# Designing a nanobody against a Kingella DUF695 domain-containing protein

Target, a DUF695 domain-containing protein from Kingella: MRQKYPFFYLSTQTRDIRISVEPDRSPLDYFALEDIVARLYENGEDFVVLGYIPSAKYAQNHHYIQTTLEDDGNPQSRYLLETRIWEQNGDFKHYRTFAEFRPLMAEFKRFAELKTPTDLTQWEDVTAEFAD

Starting nanobody, numbered sequentially along the chain: QVQLVESGGGLVQAGGTLKLSCAASGSISRFSLMAWYRQAPGKQRELVASITSRGSTNYADSVKGRFTISKDNAENTLYLRMNSLKPEDTAVYYCKARDRRPGMYYNYWGQGTQVTVSS

Here is the predicted structure of the unmutated complex.
């Protein structure tokens, strides 16, 4: 059974928040999101997932975007960044890249706007690592 | 569920060597990171060493040059070789693995193994 309206969800170590999507409005407080991501491992959170649940009216192939530190003991660690995208046939593709903070946050914003990731063909296709 | 079981701890004199093992009940090749943490009485748990899925390693400053982290994907085992041990290295050592799951990252922790370094 599909939801009447689509929504985003934000999942972290300590939180799981449903965020309703309204037309013409950003679904996220980017300042709050940036603060969580900037302080990973310092703030009691060690990952962030932003996911999308479509509705019949707002069908979309985006599933989620997620991040953690590549190395959780290194304050200079870059971020591990991953996204999952549904294909028309019901299969999925899972892509991975590594990013510094500002490019990372830009990709989260693109996901919240339901845009494809920047230069996705340069991300590593890691779908086989998620075989059922 | 993946279980992590540490072994190889014990009592050793200062200057000595120990090798810790962390046996996983399942494949470790998919973990994005594995690590050793330690906790001394009355202190917060601290990172000792980590190794990423690509083999990149990181060490706490207090153990650099003395400790070596490694893993064996075929044996599903994480190792910590500890040389030139000091009384300050006395702690319970914990194994950690970060599992990369669709829509989440999940952390597994072992129950710990005691290392005691006498002067």
């Amino acid at each position: 059974m599909r939801q009447k309206y689509p929504f985003f969800y934000l999942s972290t170590q300590t939180r799981d928040i449903r965020i309703s999507v309204e037309p013409d409005r950003s679904p996220l407080d980017y300042f709050a999101l940036e603060d969580i991501v900037a302080r990973l491992y310092e703030n009691g959170e060690d990952f962030v997932v932003l996911g999308y649940i479509p509705s019949a009216k707002y069908a979309q192939n985006h599933h989620y975007i997620q991040t953690t530190l590549e190395d959780d003991g290194n304050p200079q660690s870059r971020y591990l960044l991953e996204t999952r995208i549904w294909e028309q046939n019901g299969d999925f593709k899972h892509y991975r890249t590594f990013a510094e903070f500002r490019p990372l946050m830009a990709e989260f914003k693109r996901f919240a706007e339901l845009k494809t990731p920047t230069d996705l063909t340069q991300w590593e296709d890691v779908t086989a690592e998620f075989a059922d | 569920q993946v279980q992590l079981v540490e072994s190889g701890g014990g009592l050793v004199q200062a200057g000595g060597t120990l090798k810790l093992s962390c046996a996983a009940s399942g494949s470790i090749s998919r973990f994005s990171l594995m690590a050793w943490y330690r906790q001394a009485p009355g202190k917060q748990r601290e990172l000792v060493a980590s190794i990423t899925s690509r083999g990149s390693t990181n060490y706490a400053d207090s153990v650099k040059g003395r400790f070596t982290i490694s893993k064996d994907n075929a044996e599903n085992t994480l190792y910590l070789r500890m040389n030139s041990l000091k009384p300050e290295d006395t702690a319970v050592y914990y194994c950690k693995a970060r599992d990369r799951r669709p829509g989440m990252y999940y952390n597994y922790w072992g129950q710990g193994t005691q290392v005691t370094v006498s002067s």

All structures and binding outcomes here are computed predictions, and none is an experimental measurement.

## 1. Tyrosine 105 to arginine

The binder's Tyr105, in CDR3, rests against target Phe47, Gln66, Thr67 and Thr68 and hydrogen-bonds to Gln66 and Glu82. With arginine there, predicted affinity is lower, and the starting design remains the incumbent. No reliable pose emerges, probably because a flexible, charged chain cannot reproduce the ring's packing.

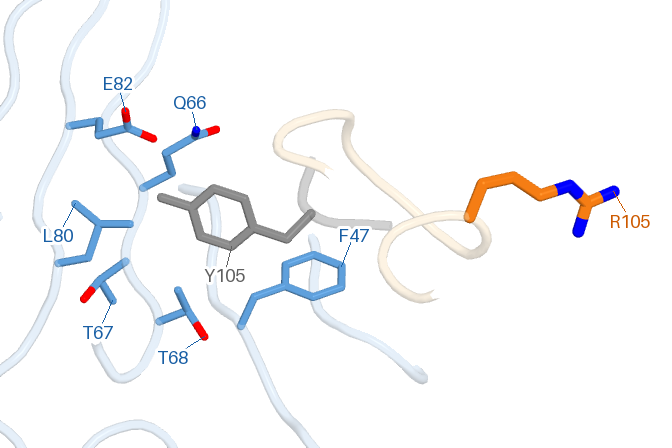
Tyrosine 105 (gray) to arginine (orange), overlaid on the earlier pose, with target residues including Phe47, Gln66 and Glu82 in blue. Dashes in these pictures mark polar contacts in a single prediction; the text counts only contacts that most of the models share.

## 2. Arginine 30 to tryptophan

In CDR1, Arg30 only grazes target Glu129. The tryptophan candidate is less likely to bind, by the model, and is dropped. It cannot be placed with confidence; a bulky, neutral ring may suit this acidic spot poorly.

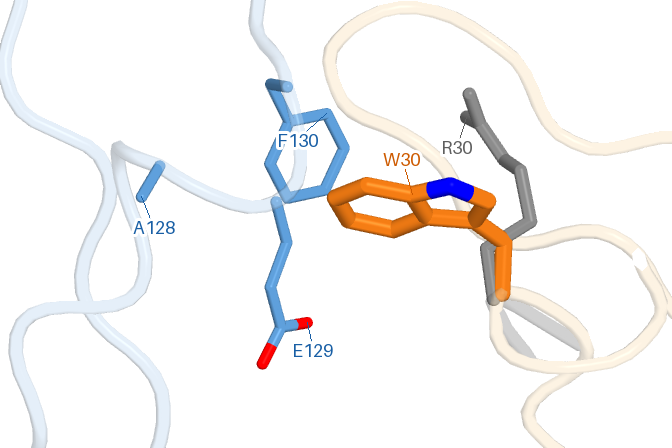
Arginine 30 to tryptophan, overlaid on the earlier pose beside target Ala128, Glu129 and Phe130.

## 3. Leucine 33 to valine, methionine 104 to alanine

Leu33 in CDR1 leans on target Asp71, while the backbone of Met104 in CDR3 hydrogen-bonds to target Gln66. This candidate is expected to be a stronger binder and becomes the incumbent.

Val33 only skims target Glu70, Asp71 and Asp72, and Ala104 keeps the backbone bond. Binder Thr52, Arg54 and Asn58 settle against target Asp71, Phe98 and Asn74, respectively. Arg54 leaves both a like charge, target Arg96, and a salt bridge with Glu124. Smaller side chains may let CDR2 reseat, though neither replacement can be credited alone.

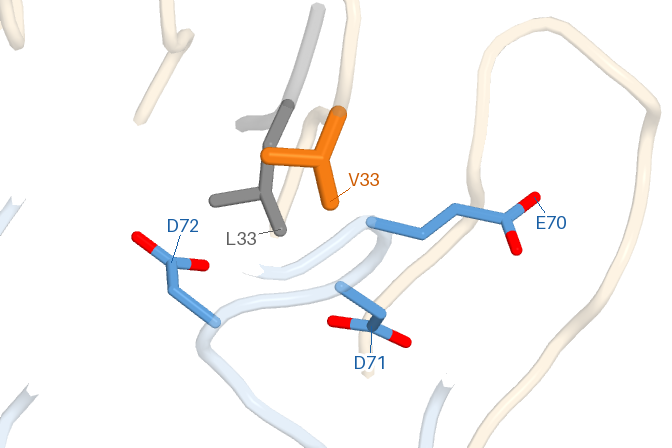
Leucine 33 to valine, with target Glu70, Asp71 and Asp72.

## 4. Serine 32 to aspartate

Ser32 in CDR1 brushes target Glu70 and Leu80. Predicted affinity is higher with aspartate, which is carried forward. Asp32 merely brushes Leu80, so its own contacts do not explain the gain. The effect may be indirect, as binder Tyr37 and Asn107 gain hydrogen bonds to target Asp72 and Asp46.

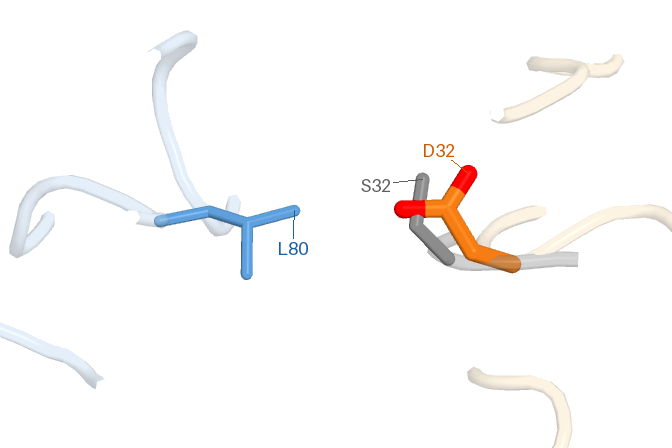
Serine 32 to aspartate, beside target Leu80.

## 5. Aspartate 99 to glutamate, arginine 101 to glycine

Within CDR3, Asp99 has no lasting target contact, and Arg101 bonds to target Gln66 through its backbone. By the model, this candidate is more likely to bind, so both replacements stay. Glu99 remains unengaged and Gly101 keeps the bond. Target Tyr64 trades packing with binder Pro102 for a hydrogen bond to the Gly103 backbone. Together, the replacements may help the loop adjust.

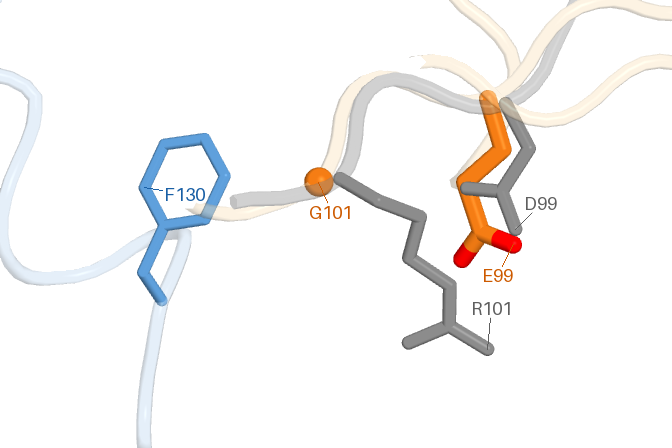
Arginine 101 to glycine and aspartate 99 to glutamate, with target Phe130.

## 6. Arginine 98 to glycine, glycine 101 to asparagine

Arg98 in CDR3 hydrogen-bonds to target Tyr41, Thr68 and the backbone of Leu69 and Glu70. Binder Gly101 makes its backbone bond to target Gln66. Predicted affinity is far lower for this candidate, and the incumbent stands. No dependable pose is found. Losing arginine's bonding network is a plausible cause, although asparagine could also disturb the loop.

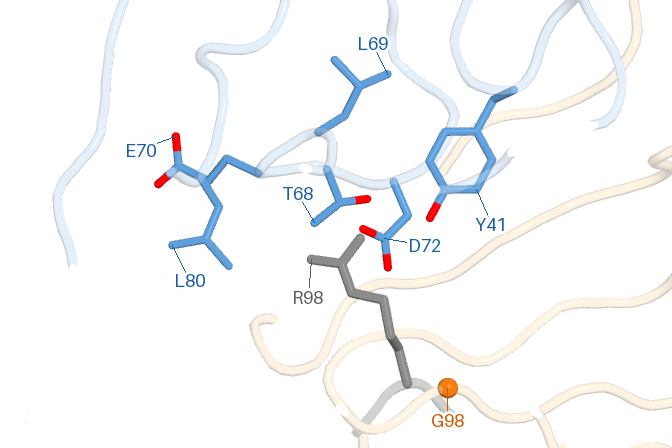
Arginine 98 to glycine, with target residues including Tyr41, Thr68, Leu69 and Glu70.

## 7. Serine 50 to histidine

Ser50 in CDR2 lightly contacts target Asp71 and Asp72. Histidine is expected to make a weaker binder and is not kept. It presses against Asp71, but binder Asn58 loses its packing with target Asn74, suggesting that the larger ring displaces a neighbour.

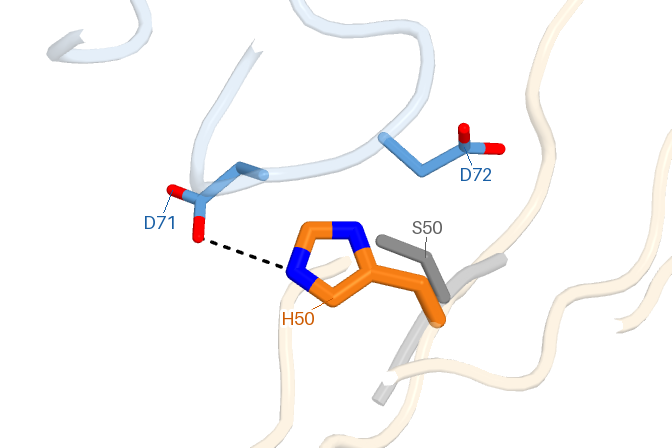
Serine 50 to histidine, beside target Asp71 and Asp72.

## 8. Aspartate 32 to serine, alanine 35 to isoleucine

In CDR1, Asp32 grazes target Leu80, and Ala35 grazes target Asp72. Predicted affinity is about the same after the replacements, so the incumbent stays. Both new residues remain marginal contacts. Binder Arg30 engages target Glu129 and Phe130, while binder Val33, Tyr37 and Lys96 lose contacts with Asp72, shifts that may cancel out.

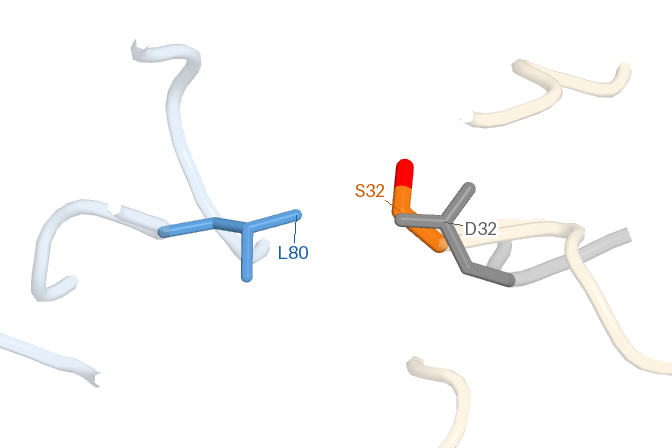
Aspartate 32 to serine, beside target Leu80.

## 9. Aspartate 32 to glycine, arginine 100 to glutamine

Binder Asp32 just reaches target Leu80. Arg100 in CDR3 lies against target Leu80 and Phe130 and forms salt bridges with Glu82 and Glu129, close to the target's Arg96. The model makes this candidate less likely to bind, and it is set aside. Gly32 has no stable contact, and Gln100 retains only Leu80. The lost salt bridges may be responsible, but the two replacements are not separated.

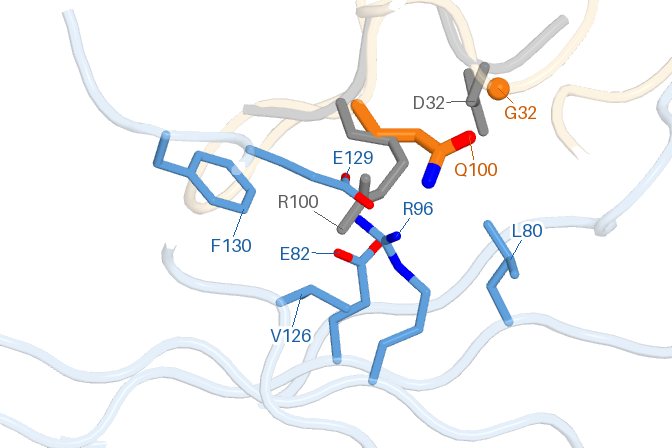
Arginine 100 to glutamine and aspartate 32 to glycine, with target residues including Leu80, Glu82 and Glu129.

## 10. Arginine 54 to asparagine, tyrosine 105 to isoleucine

Arg54 in CDR2 has no persistent contact in the incumbent. Binder Tyr105 holds its original partners plus target Leu80. A weaker binder is expected from this pair, so neither is kept. Asn54 is also unengaged. Ile105 still meets target Phe47, Gln66 and Thr68, but its narrower packing and lack of a hydrogen-bonding hydroxyl probably contribute to the drop.

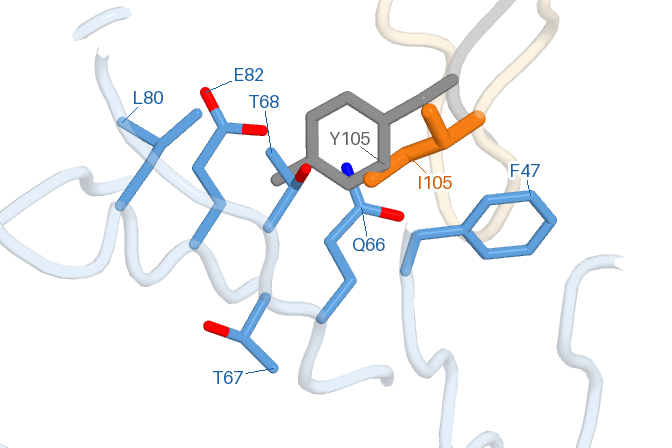
Tyrosine 105 to isoleucine, with target residues including Phe47, Gln66, Thr68 and Glu82.

## 11. Phenylalanine 31 to leucine

Phe31 in CDR1 makes no sustained contact with the target. With leucine, predicted affinity is higher, giving a new incumbent. Leu31 is likewise unengaged, but neighbouring Arg30 now lies against target Glu129 and Phe130 and hydrogen-bonds to the Glu129 backbone, while some contacts with target Asp72 disappear. CDR1 may sit differently, though the same shifts bring no gain in candidate 8, so they are an incomplete explanation.

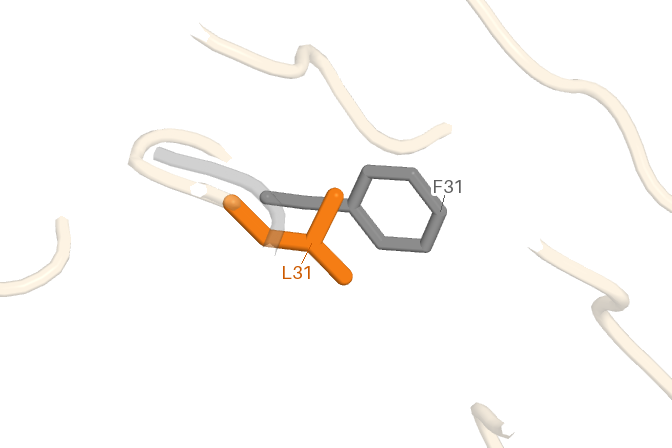
Phenylalanine 31 to leucine, with no target residue near enough to draw.

## 12. Lysine 96 to tyrosine

Lys96 in CDR3 forms a salt bridge with target Asp72. The tyrosine candidate is far less likely to bind, by the model, and is discarded. It has no trustworthy pose. This acidic target loop probably needs the positive partner, and a rigid ring may also fit badly.

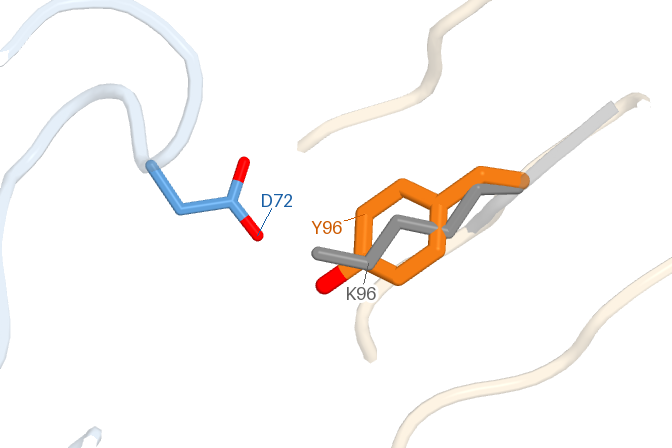
Lysine 96 to tyrosine, overlaid on the earlier pose beside target Asp72.

## 13. Threonine 52 to valine

Thr52 in CDR2 sits against target Asp71. Valine leaves predicted affinity essentially unchanged, and threonine stays. The similarly shaped Val52 makes the same contact, suggesting that the hydroxyl matters little. A new salt bridge from binder Arg30 to target Asp132 brings no evident benefit.

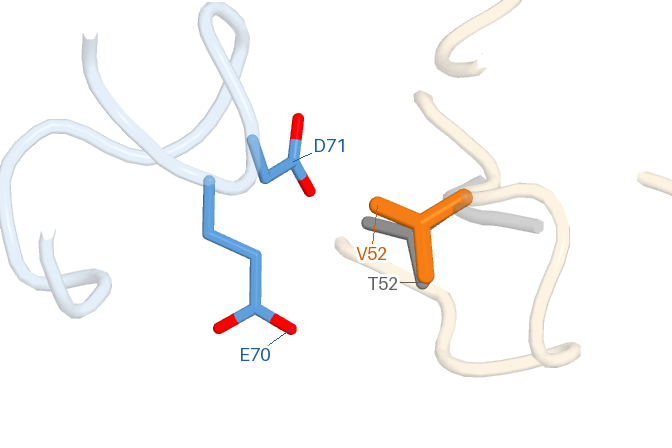
Threonine 52 to valine, with target Glu70 and Asp71.

## 14. Arginine 100 to phenylalanine, asparagine 107 to glutamate

In CDR3, Arg100 bridges to target Glu82 and Glu129 and touches Leu80 and Arg96, while binder Asn107 hydrogen-bonds to target Asp46. This candidate is expected to be a much weaker binder, and the incumbent holds.

Phe100 lacks the salt bridges and moves onto the target patch around Phe47 used by binder Tyr105, which loses its hold on target Gln66. Glu107 puts negative charge near target Asp46 and Asp72. Lost charge pairing, crowding and repulsion may all contribute.

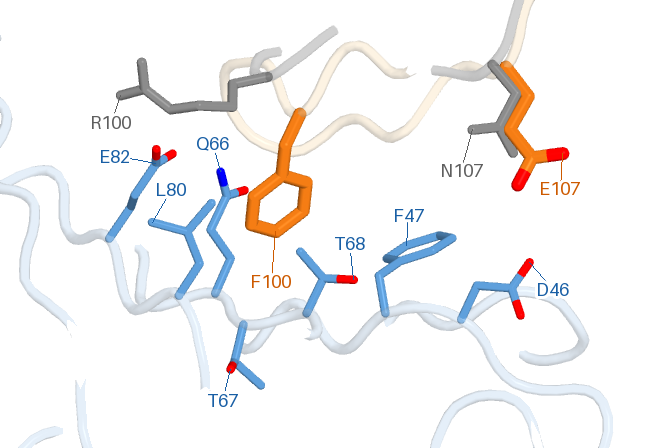
Arginine 100 to phenylalanine and asparagine 107 to glutamate, with target residues including Asp46, Phe47, Gln66 and Glu82.

## 15. Valine 33 to lysine

Val33 in CDR1 rests on target Asp71. Predicted affinity is lower with lysine, so valine remains. Lys33 keeps that contact and adds a salt bridge to target Asp72, but framework Leu47 parts from target Gly73. The longer chain may cost more in fit than its charge repays.

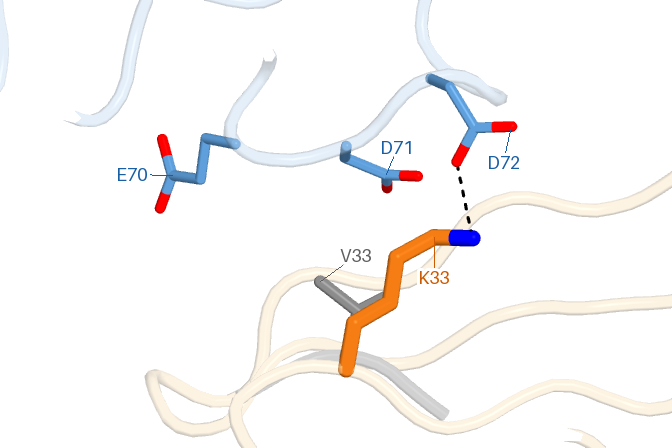
Valine 33 to lysine, with target Glu70, Asp71 and Asp72.

## 16. Alanine 104 to serine

Ala104 in CDR3 makes only glancing contact with target Phe47, Val49 and Gln66. By the model, the serine candidate is about as likely to bind, and alanine is retained. Ser104 bonds to Gln66 through its backbone, so the added hydroxyl appears to offer little.

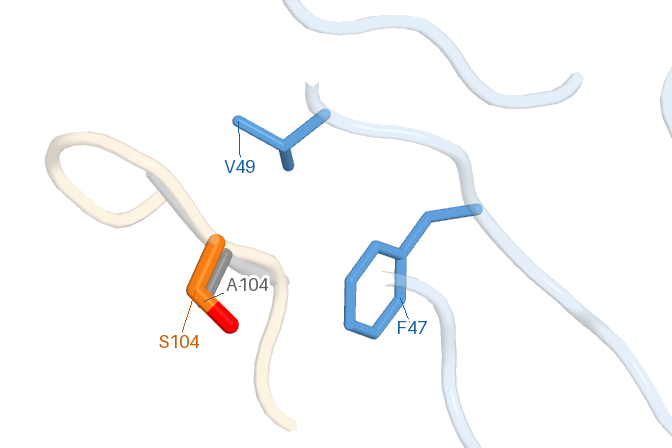
Alanine 104 to serine, beside target Phe47 and Val49.

## 17. Tyrosine 105 to proline

Binder Tyr105 spans target Phe47, Gln66, Thr67, Thr68, Leu80 and Glu82, hydrogen-bonding to Gln66 and Glu82. Proline is expected to give a weaker binder and is not adopted. Pro105 keeps only Phe47, and binder Arg98 and Gly103 lose hydrogen bonds to target Thr68 and Tyr64. Proline probably covers too little surface and may distort the loop.

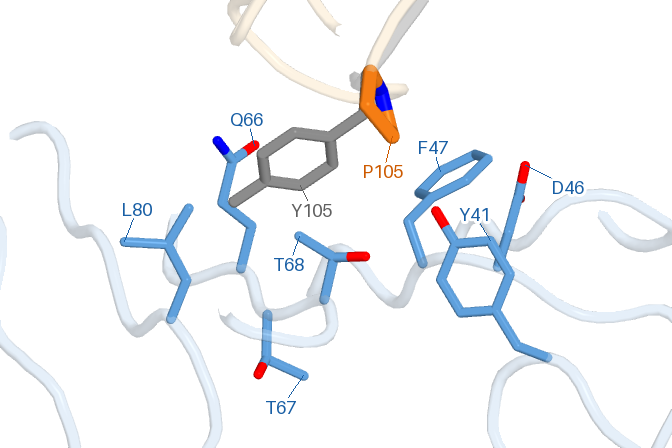
Tyrosine 105 to proline, with target residues including Phe47, Gln66, Thr68 and Leu80.

## The final design

The best design overall is candidate 11, which carries Leu31, Asp32, Val33, Glu99, Gly101 and Ala104. Its predicted affinity is far higher than the starting design's, and its interface is modelled with confidence.

Final sequence: QVQLVESGGGLVQAGGTLKLSCAASGSISRLDVMAWYRQAPGKQRELVASITSRGSTNYADSVKGRFTISKDNAENTLYLRMNSLKPEDTAVYYCKARERGPGAYYNYWGQGTQVTVSS

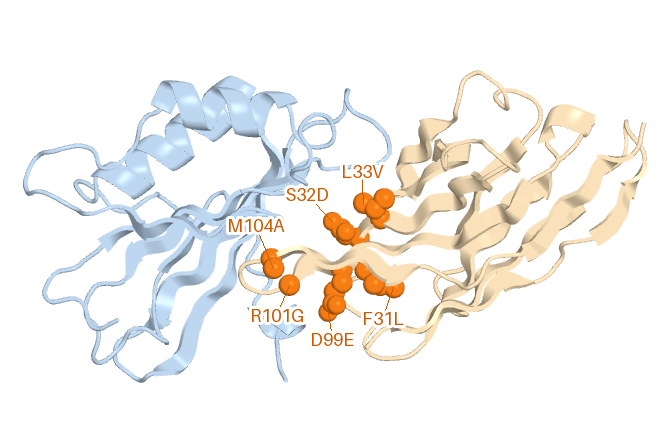
The final complex, with the target pale blue, the binder pale orange and side chains that differ from the start as orange spheres.

## What this target wants from a binder

The predictions favor an interface carried by CDR3, with positive charge facing the target's acidic residues. Binder Lys96 pairs with target Asp72, and Arg100 with target Glu82 and Glu129. Binder Arg98 supplies hydrogen bonds to target Tyr41 and the stretch from Thr68 to Glu70. The evidence for both arginines comes from paired replacements. At binder position 105, the predictions favor tyrosine, whose ring covers the target's strands while its hydroxyl can hydrogen-bond.

Around these anchors, the predicted gains come from peripheral replacements, mostly to smaller side chains: leucine at 31, valine at 33 together with alanine at 104, and glycine at 101 together with glutamate at 99. Aspartate at 32 also helps in the model, for unclear reasons.

The predictions argue against removing the anchors, putting large side chains at binder positions 33 or 50, and placing tryptophan at 30. Negative charge at 107, near target Asp46, is probably also best avoided.